Reshaping a minibinder against chromosomal protein MC1

The target is MC1, a chromosomal protein from Halobacteria. Its site combines a helix rich in arginine and lysine, a loop and short helix carrying proline, tryptophan and methionine, and several stretches of strand.

Target sequence: MVREDGKRNFVMLEDGEKTKQFTGEMPRQAALKAARRLDGYESYDSESDAEADPTEIRLLERGTDRVHIYHAWAWEDTAPNTKPGWMKENNVSSVMRGNVSKQRIEHTDT

The starting binder, with 64 residues and three helices: MSKEEFLDMLYDLYDQARKNDSEEGWEILDAFYESQGGEAATQAARQWLLRVYRKQDGEEEEEQ

Predicted starting complex, target first:
Amino acid sequence: MVREDGKRNFVMLEDGEKTKQFTGEMPRQAALKAARRLDGYESYDSESDAEADPTEIRLLERGTDRVHIYHAWAWEDTAPNTKPGWMKENNVSSVMRGNVSKQRIEHTDT
Amino acid sequence: MSKEEFLDMLYDLYDQARKNDSEEGWEILDAFYESQGGEAATQAARQWLLRVYRKQDGEEEEEQ
């Protein structure tokens, strides 16, 4: 069953182990949140460069046997005016960008 | 709404408005920010994000 607020819970799997949890209306929303938390985003300064070396994200939807598989990449947006005022005002200092590509759904016994 | 949840929603709106070059997305973000996560603006933001995500992944995922 979905959450009382209609959002779904997803748990990221790393080497089969549960790690970080993300909420979202759709698995893509959770995948994008996970992409923004990838290590090494500062190694790329364009999406094209980052997209050439994607990371696999595996999201187990809690309460189901579905594992949503996305490829994800992240880069640093170095353009001078990418940070909107509300980011500055609320101490959100990240210029990190992330994107994902849906791959497949796998089914697990757990 | 917690401050963490508020900023998370703002980022999601920003990300999708930018990615889709969407004037509607920017308007929803502005209303959500101006209302500081007011109930009506939050609902509109959730519905817009849902529509965007369904379109990007396809609402009808292949049945497995």

Nothing here is measured: all structures and effects on binding are a model's predictions.

The binder's first helix runs past the target's Arg36 and Trp86, its second also reaches Trp86, and its third lies against the target's Met26, Arg28 and Lys102. Each mutant is made from the working design, the best so far, and compared with it.

The first mutant has isoleucine in place of Leu7 and methionine in place of Tyr53. Leu7 touches the target's Asn90 and Val92, while Tyr53 rests against its Met26, Arg28, Gln29 and Leu32. The modelled interaction gets stronger, and both replacements are kept. Ile7 reaches only Asn90, Met53 retains all the tyrosine's partners, and the binder's Asp8 gains a salt bridge to the target's Arg37. A slimmer side chain may fit position 53 better, but neither replacement is tested alone.

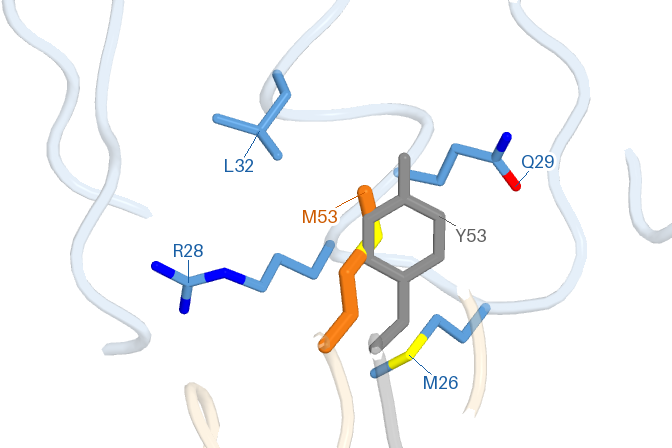
Methionine in place of Tyr53, with the old side chain gray, the new one orange and the target's Met26, Arg28, Gln29 and Leu32 blue. Throughout, dashed lines are the polar contacts of just the one model drawn; some don't hold up in repeat predictions, and the text doesn't count them.

Next come methionine in place of Tyr14 and phenylalanine in place of Tyr33. Tyr14 lies against the target's Pro84, Trp86 and Met87 and hydrogen-bonds to its Thr82 backbone; Tyr33 touches Trp86 and hydrogen-bonds to the target's Glu89. The pair is predicted to be harmless but brings no gain, so it is not adopted. Met14 only grazes Met87, and Phe33 keeps Trp86 but loses Glu89. The contacts do not explain why these losses are tolerated.

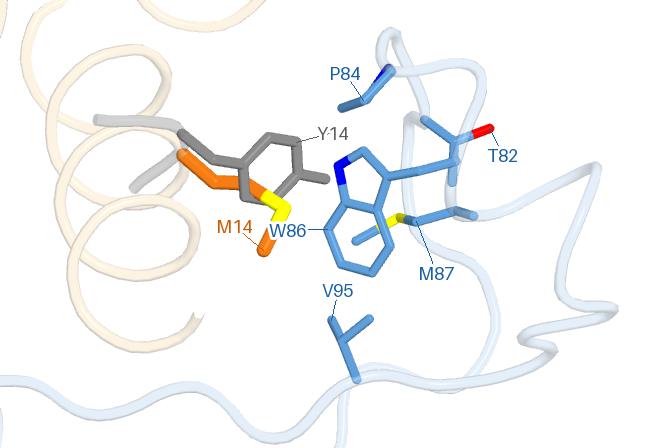
Methionine in place of Tyr14, near the target's Thr82, Pro84, Trp86, Met87 and Val95.

The third mutant puts aspartate in place of Glu4 and proline in place of Asp8, both in the first helix. Each original residue forms a salt bridge with the target's Arg37, and Asp8 also pairs with its Arg36 and touches its Lys33. This mutant ranks lower and is dropped. Neither new residue holds a steady contact. Aspartate may be too short at position 4, while proline removes a charge and may disturb the helix.

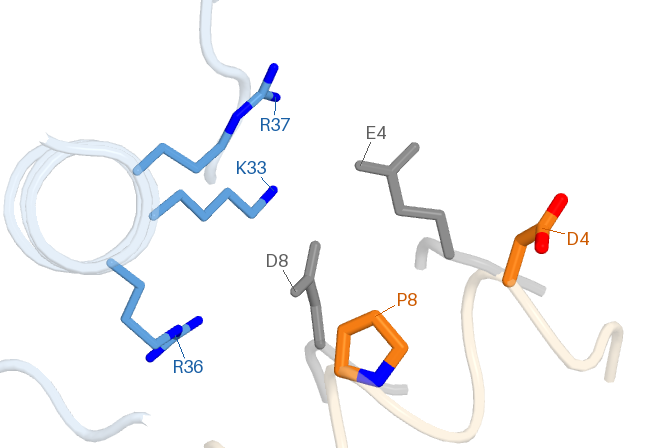
Aspartate in place of Glu4 and proline in place of Asp8, by the target's Lys33, Arg36 and Arg37.

Leucine in place of Met53 revisits the third-helix position facing the target's Met26, Arg28, Gln29 and Leu32. The predicted effect is positive, and Leu53 enters the working design. Leucine no longer reaches Leu32, but the binder's Glu60 gains a salt bridge to Arg28 and a hydrogen bond to the target's Lys102 backbone. A compact hydrophobic side chain may let this helix settle more favorably.

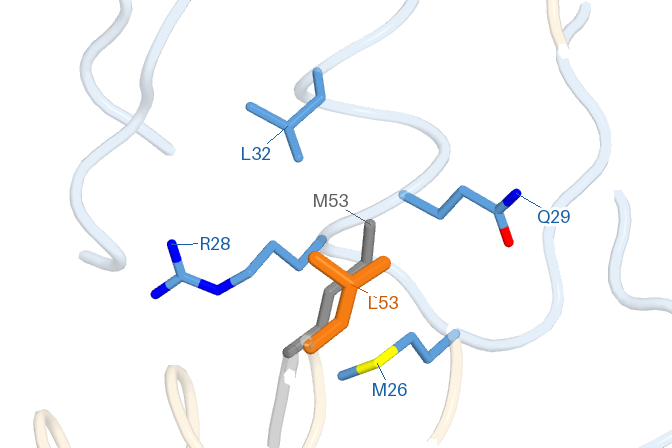
Leucine in place of Met53, among the target's Met26, Arg28, Gln29 and Leu32.

Two acids now change together, with tryptophan in place of Asp8 and tyrosine in place of Glu60. Asp8 pairs with the target's Arg36 and Arg37, and Glu60 with its Arg28. The mutant underperforms badly in silico and is discarded. The model cannot place it reliably on the target, so its contacts are unknown. Trading complementary charges for bulky rings at both ends of the interface is a plausible cause.

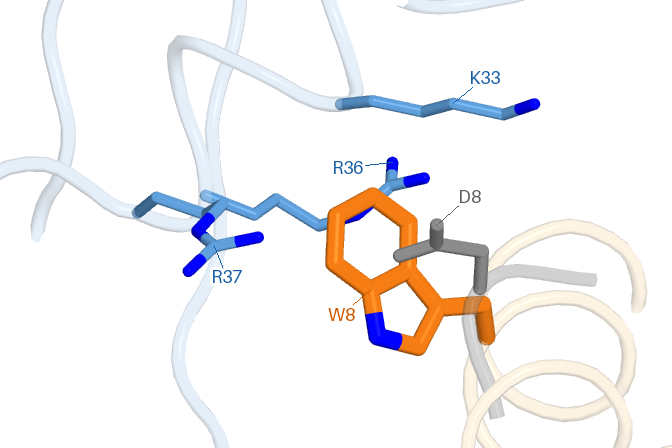
Tryptophan in place of Asp8, with the target's Lys33, Arg36 and Arg37.

Arginine in place of Glu34 reverses a charge in the second helix, at a position with no lasting target contact. It is predicted to be helpful and is carried forward. Arg34 also has no steady partner, but the binder's Asp15, Trp26 and Leu29 gain contacts with the target's Arg97, Pro84 and Trp86, respectively. The effect appears indirect, perhaps through how the helices sit together.

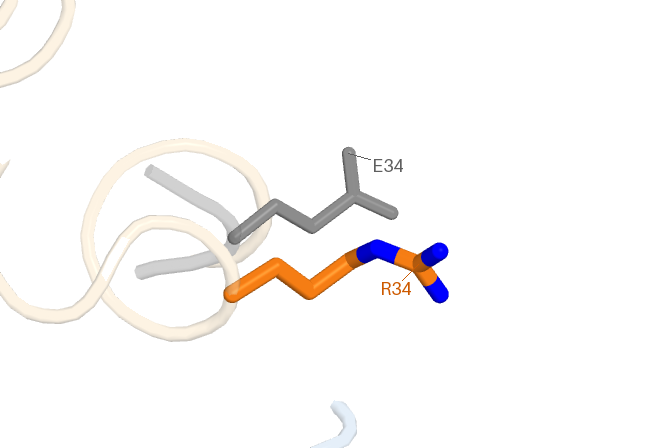
Arginine in place of Glu34, with no target residue near enough to draw.

The seventh mutant has aspartate in place of Glu60, which pairs with the target's Arg28 and hydrogen-bonds to its Ser101 and Lys102 backbone. The ranking is about the same, and the working design keeps glutamate. Asp60 loses the hydrogen bond to Ser101 but preserves the other interactions, suggesting that either acid can serve here.

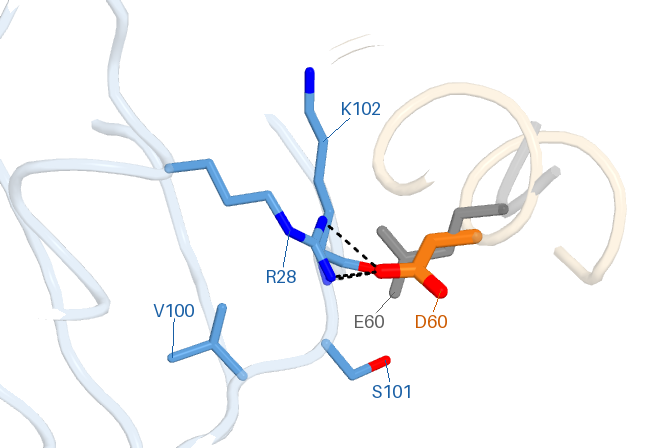
Aspartate in place of Glu60, beside the target's Arg28, Val100, Ser101 and Lys102.

Tyrosine in place of Leu29 enlarges a second-helix residue that sits against the target's Pro84 and Trp86. The modelled interaction gets weaker, so leucine stays. Tyr29 keeps both partners and adds a hydrogen bond to Trp86, but the binder's Tyr14 loses its contact with that tryptophan. The larger ring may disrupt neighboring packing by more than a hydrogen bond can repay.

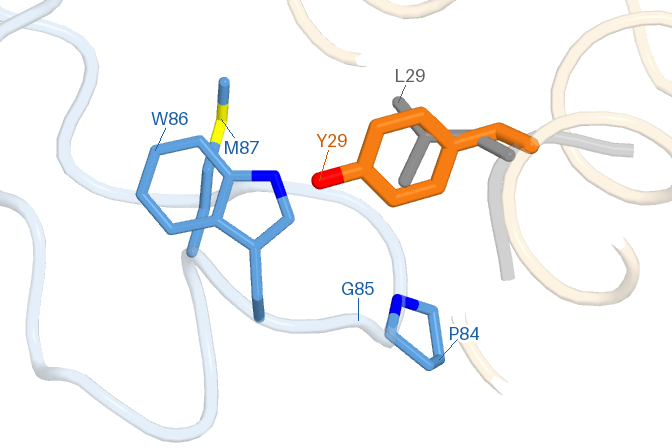
Tyrosine in place of Leu29, by the target's Pro84, Gly85, Trp86 and Met87.

In the first helix, tryptophan in place of Tyr11 alters a residue touching the target's Arg36, Trp86 and Val95. The predicted effect is negative, and tyrosine is retained. Trp11 trades Val95 for the target's Met87, Val92 and Arg97, while the binder's Trp26 and Leu29 both lose the target's Pro84. The extra bulk may push the second helix off its patch, so more contacts at one position need not mean a better interface.

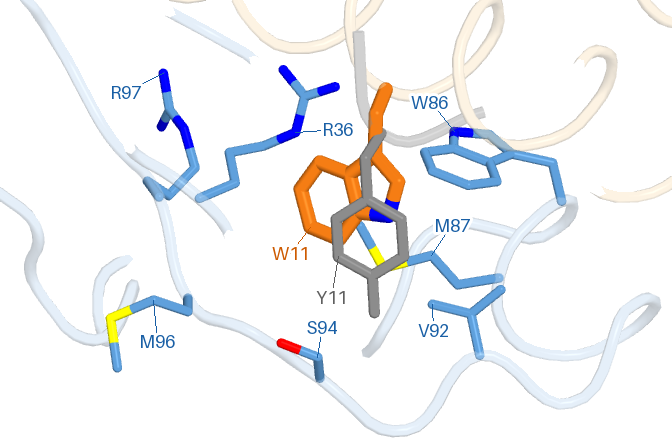
Tryptophan in place of Tyr11, with target residues including Arg36, Trp86, Met87, Val92 and Arg97.

Next door, methionine goes in place of Leu10, which leans on the target's Trp86. The predicted effect is neutral, and the working design is unchanged. Met10 touches the same ring and no other contact changes, so either hydrophobic side chain seems adequate.

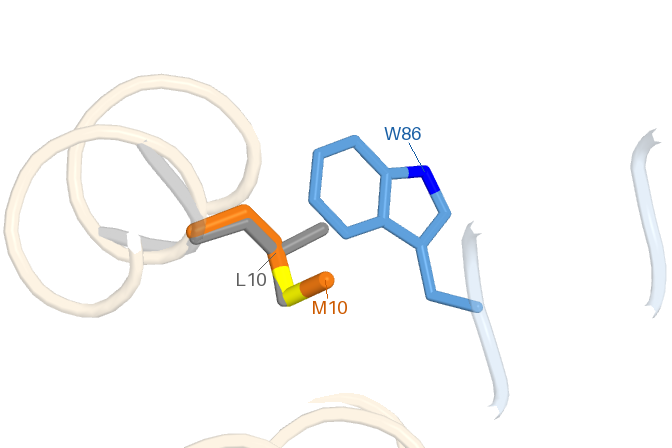
Methionine in place of Leu10, next to the target's Trp86.

The eleventh mutant combines leucine in place of Tyr11 with methionine in place of Leu53. Tyr11 meets the target's Arg36, Trp86 and Val95, and Leu53 its Met26, Arg28 and Gln29. The combination ranks lower and is set aside. Met53 keeps the same partners, but Leu11 reaches only Arg36. Leucine may be too small to span the tyrosine's site, though the change at 53 also undoes an earlier gain.

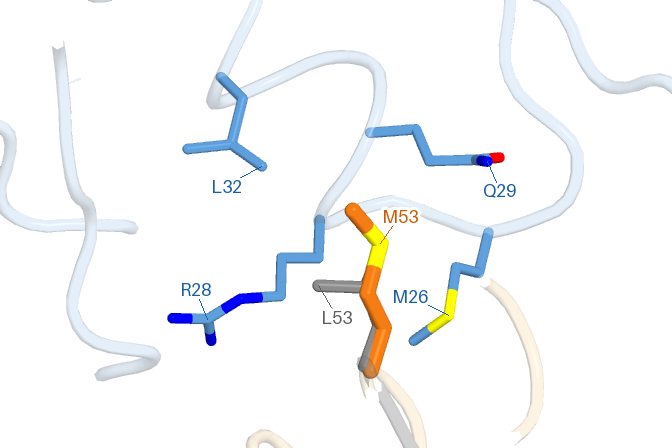
Methionine in place of Leu53, facing the target's Met26, Arg28, Gln29 and Leu32.

Alanine in place of Asp15 removes a first-helix acid that pairs with the target's Arg97. The modelled interaction holds about steady, and Asp15 remains. Ala15 hardly reaches Arg97, while the binder's Asp8 regains a salt bridge to the target's Arg36. One charge pair may compensate for the other, or the original may contribute little.

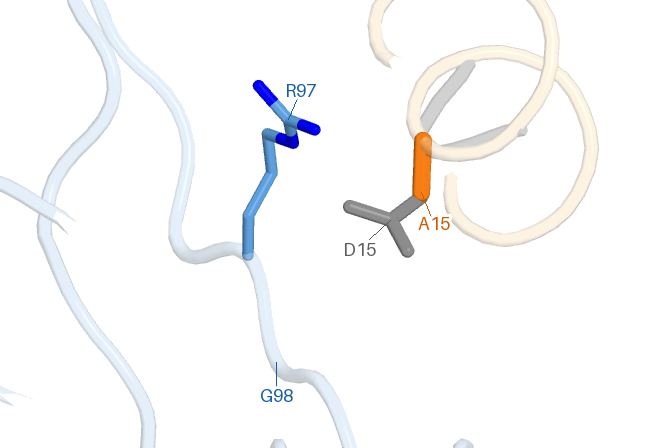
Alanine in place of Asp15, near the target's Arg97 and Gly98.

Three replacements follow together: glycine in place of Ser35, leucine in place of Gln56 and aspartate in place of Glu60. Ser35 has no steady partner, Gln56 touches the target's Arg28, and Glu60 engages its Arg28, Ser101 and Lys102. This mutant ranks far lower and is rejected. Gly35 stays out of contact and Leu56 still touches Arg28, but Asp60 loses its partners. Since Asp60 alone is tolerated, glycine may loosen the second helix, or leucine may suit the charged surroundings poorly.

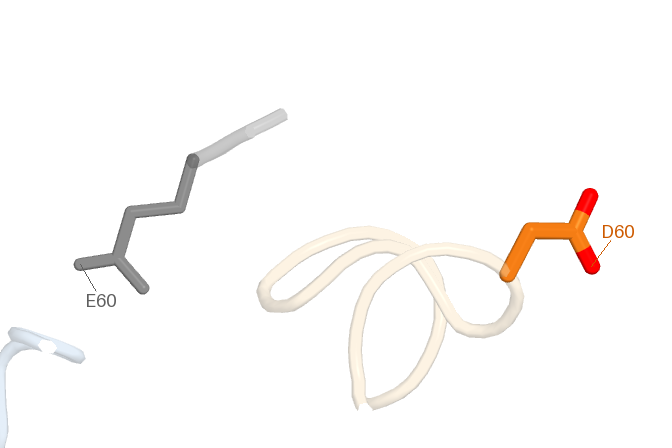
Aspartate in place of Glu60, with the old binder laid onto the new pose and no target residue close enough to draw.

Aspartate in place of Gln56 changes that neighbor of the target's Arg28 on its own. It is predicted to be very harmful and is not kept. Asp56 does form a salt bridge with Arg28, but the binder's Asp15 and Leu29 lose packing against the target's Arg97 and Pro84, respectively. With the binder's Asp57 and Glu60 already nearby, another acid may crowd like charges together and strain the helix.

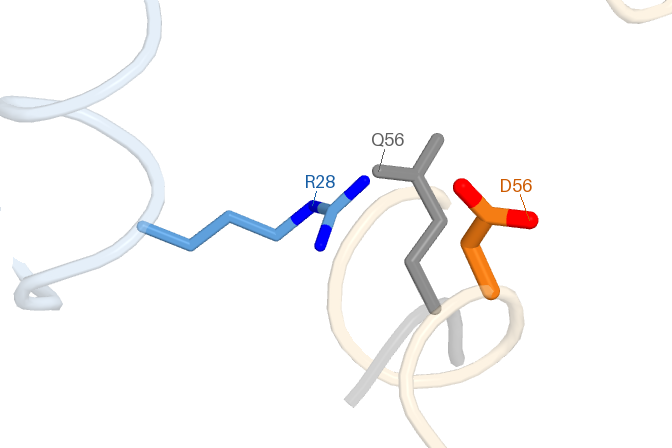
Aspartate in place of Gln56, beside the target's Arg28.

The fifteenth mutant carries tryptophan in place of Tyr11, proline in place of Lys19 and asparagine in place of Leu53. On the target, Tyr11 touches Arg36, Trp86 and Val95, Lys19 hydrogen-bonds to Asn99, and Leu53 covers Met26, Arg28 and Gln29. The modelled interaction gets much weaker, and none is retained. Trp11 exchanges Arg36 for the target's Met87, Pro19 merely brushes its Arg97, and Asn53 hydrogen-bonds to Arg28 but loses Gln29. Tryptophan is already unfavorable alone; a helix-breaking proline and a polar residue at 53 probably add to the cost.

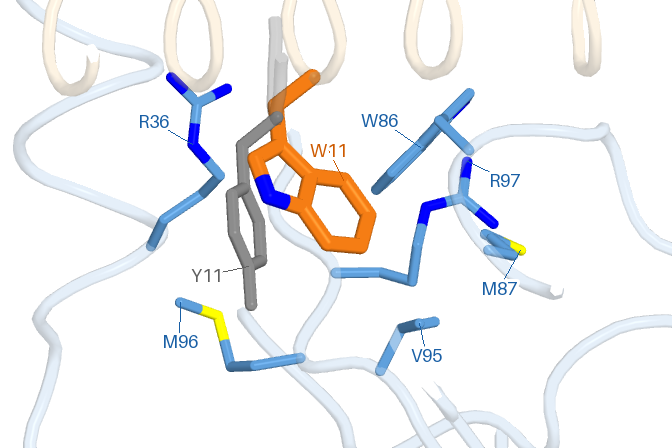
Tryptophan in place of Tyr11, with target residues including Arg36, Trp86, Met87 and Val95.

Tyrosine in place of Leu29 now joins methionine in place of Leu53. The first leucine touches the target's Pro84 and Trp86, the second its Met26, Arg28 and Gln29. The predicted effect is strongly negative, so both leucines stay. The binder shifts on the target: Met53 adds the target's Leu32, but Tyr29 only skims its patch, and the binder's Tyr14 loses the target's Trp86 and Met87. Each new residue ranks below leucine when compared singly, and their costs may compound.

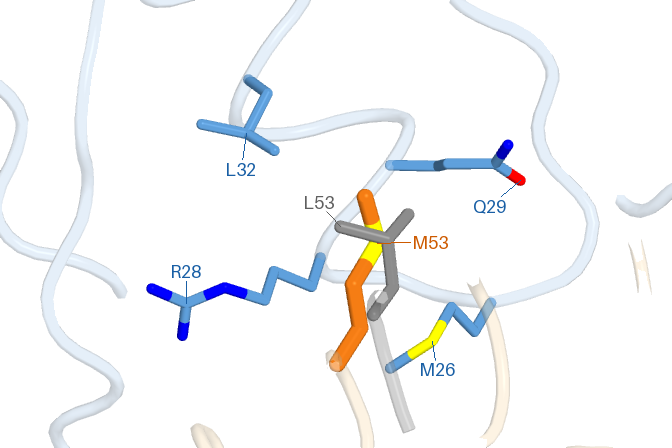
Methionine in place of Leu53, with the target's Met26, Arg28, Gln29 and Leu32.

Another mutant has lysine in place of Arg18, proline in place of Glu39 and methionine in place of Leu53. Arg18 pairs with the target's Asp77 and touches its Arg97, Glu39 has no steady partner, and Leu53 occupies the patch around the target's Met26. It underperforms in silico and is dropped. Lys18 trades the salt bridge for a hydrogen bond to the target's Asn81, Pro39 makes no lasting contact, and Met53 adds the target's Leu32. The lost charge pair, the proline in the third helix or the methionine could each contribute.

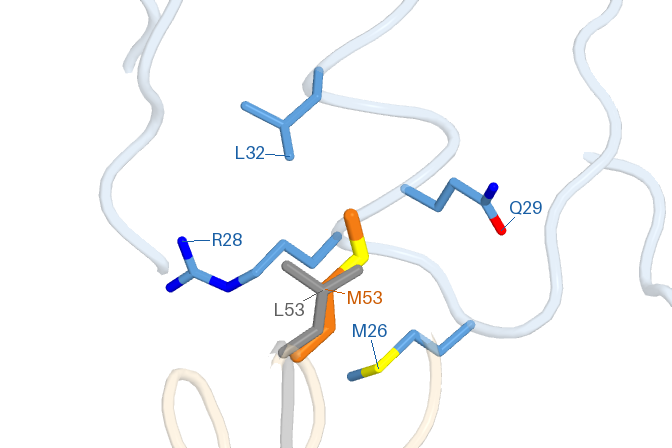
Methionine in place of Leu53, against the target's Met26, Arg28, Gln29 and Leu32.

The first helix then receives aspartate in place of Glu4, glutamate in place of Asp12 and proline in place of Arg18. The originals form salt bridges with the target's Arg37, Arg36 and Asp77, respectively. Together the replacements are predicted to be harmful, and the working design stands. Asp4 has no steady partner, Glu12 turns to the target's Gln29, and Pro18 scarcely meets its Arg97. Losing those charge pairs is a likely cause, perhaps along with distortion from proline.

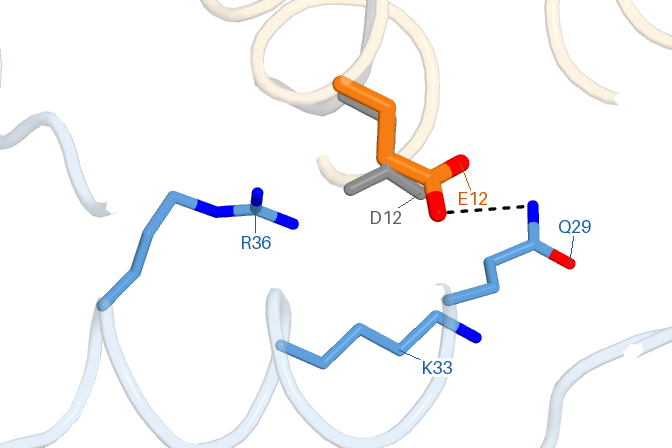
Glutamate in place of Asp12, near the target's Gln29, Lys33 and Arg36.

Along the third helix come methionine in place of Leu53, aspartate in place of Glu60 and isoleucine in place of Glu61. Leu53 touches the target's Met26, Arg28 and Gln29, Glu60 engages its Arg28, Ser101 and Lys102, and Glu61 has no steady contact. This mutant outperforms the working design in silico and replaces it. Met53 adds the target's Leu32, Asp60 keeps the Arg28 salt bridge, and Ile61 lies against Lys102. Isoleucine may suit the hydrocarbon part of that lysine, but it is never tested alone, so the gain belongs to the combination.

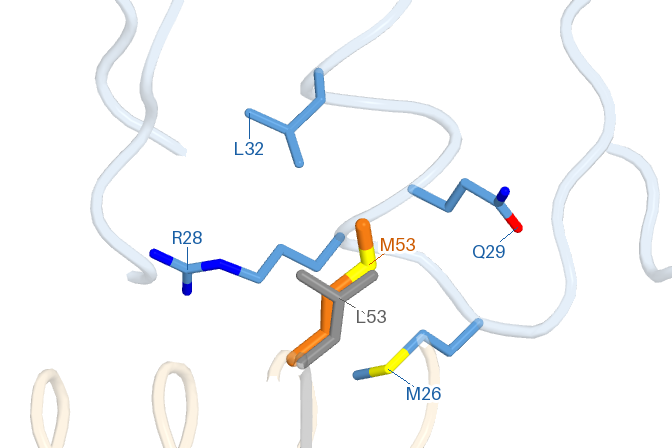
Methionine in place of Leu53, beside the target's Met26, Arg28, Gln29 and Leu32.

That mutant is the best design overall. It ranks far higher than the start, has a confidently predicted interface, and carries five replacements: Ile7, Arg34, Met53, Asp60 and Ile61.

Final sequence: MSKEEFIDMLYDLYDQARKNDSEEGWEILDAFYRSQGGEAATQAARQWLLRVMRKQDGEDIEEQ

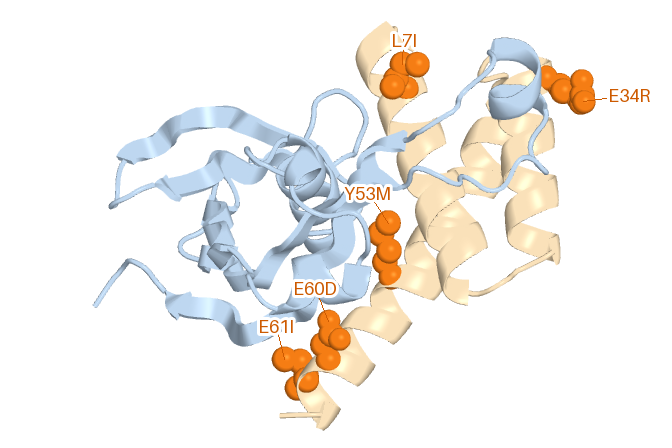
The final complex, with the target pale blue, the binder pale orange and the side chains that differ from the start as orange spheres.

The predictions favor a binder that covers two hydrophobic patches and matches the charges around them. Near the target's Trp86 and Pro84, they prefer tyrosine at binder position 11, leucine at 29, and leucine or methionine at 10. The binder's Tyr14 and Tyr33 also line this patch, though they tolerate joint replacement. At the patch around the target's Met26, position 53 suits a medium-sized hydrophobic residue: leucine leads in the direct comparison, while methionine serves in the best combination.

Around these patches, the favored designs keep the binder's Glu4, Asp8 and Asp12 facing the target's Arg36 and Arg37, and the binder's Arg18 facing the target's Asp77. Toward the target's Arg28 and Lys102, the best design presents neutral glutamine at 56, acids at 57 and 60, and isoleucine at 61. Arginine is preferred at binder position 34 despite having no direct partner. The predictions argue against larger rings at 11 or 29 and an extra acid at 56, even when these add contacts. On the less certain evidence of combined replacements, they also discourage proline or glycine within the helices and aromatic residues in place of the acids at 8 and 60.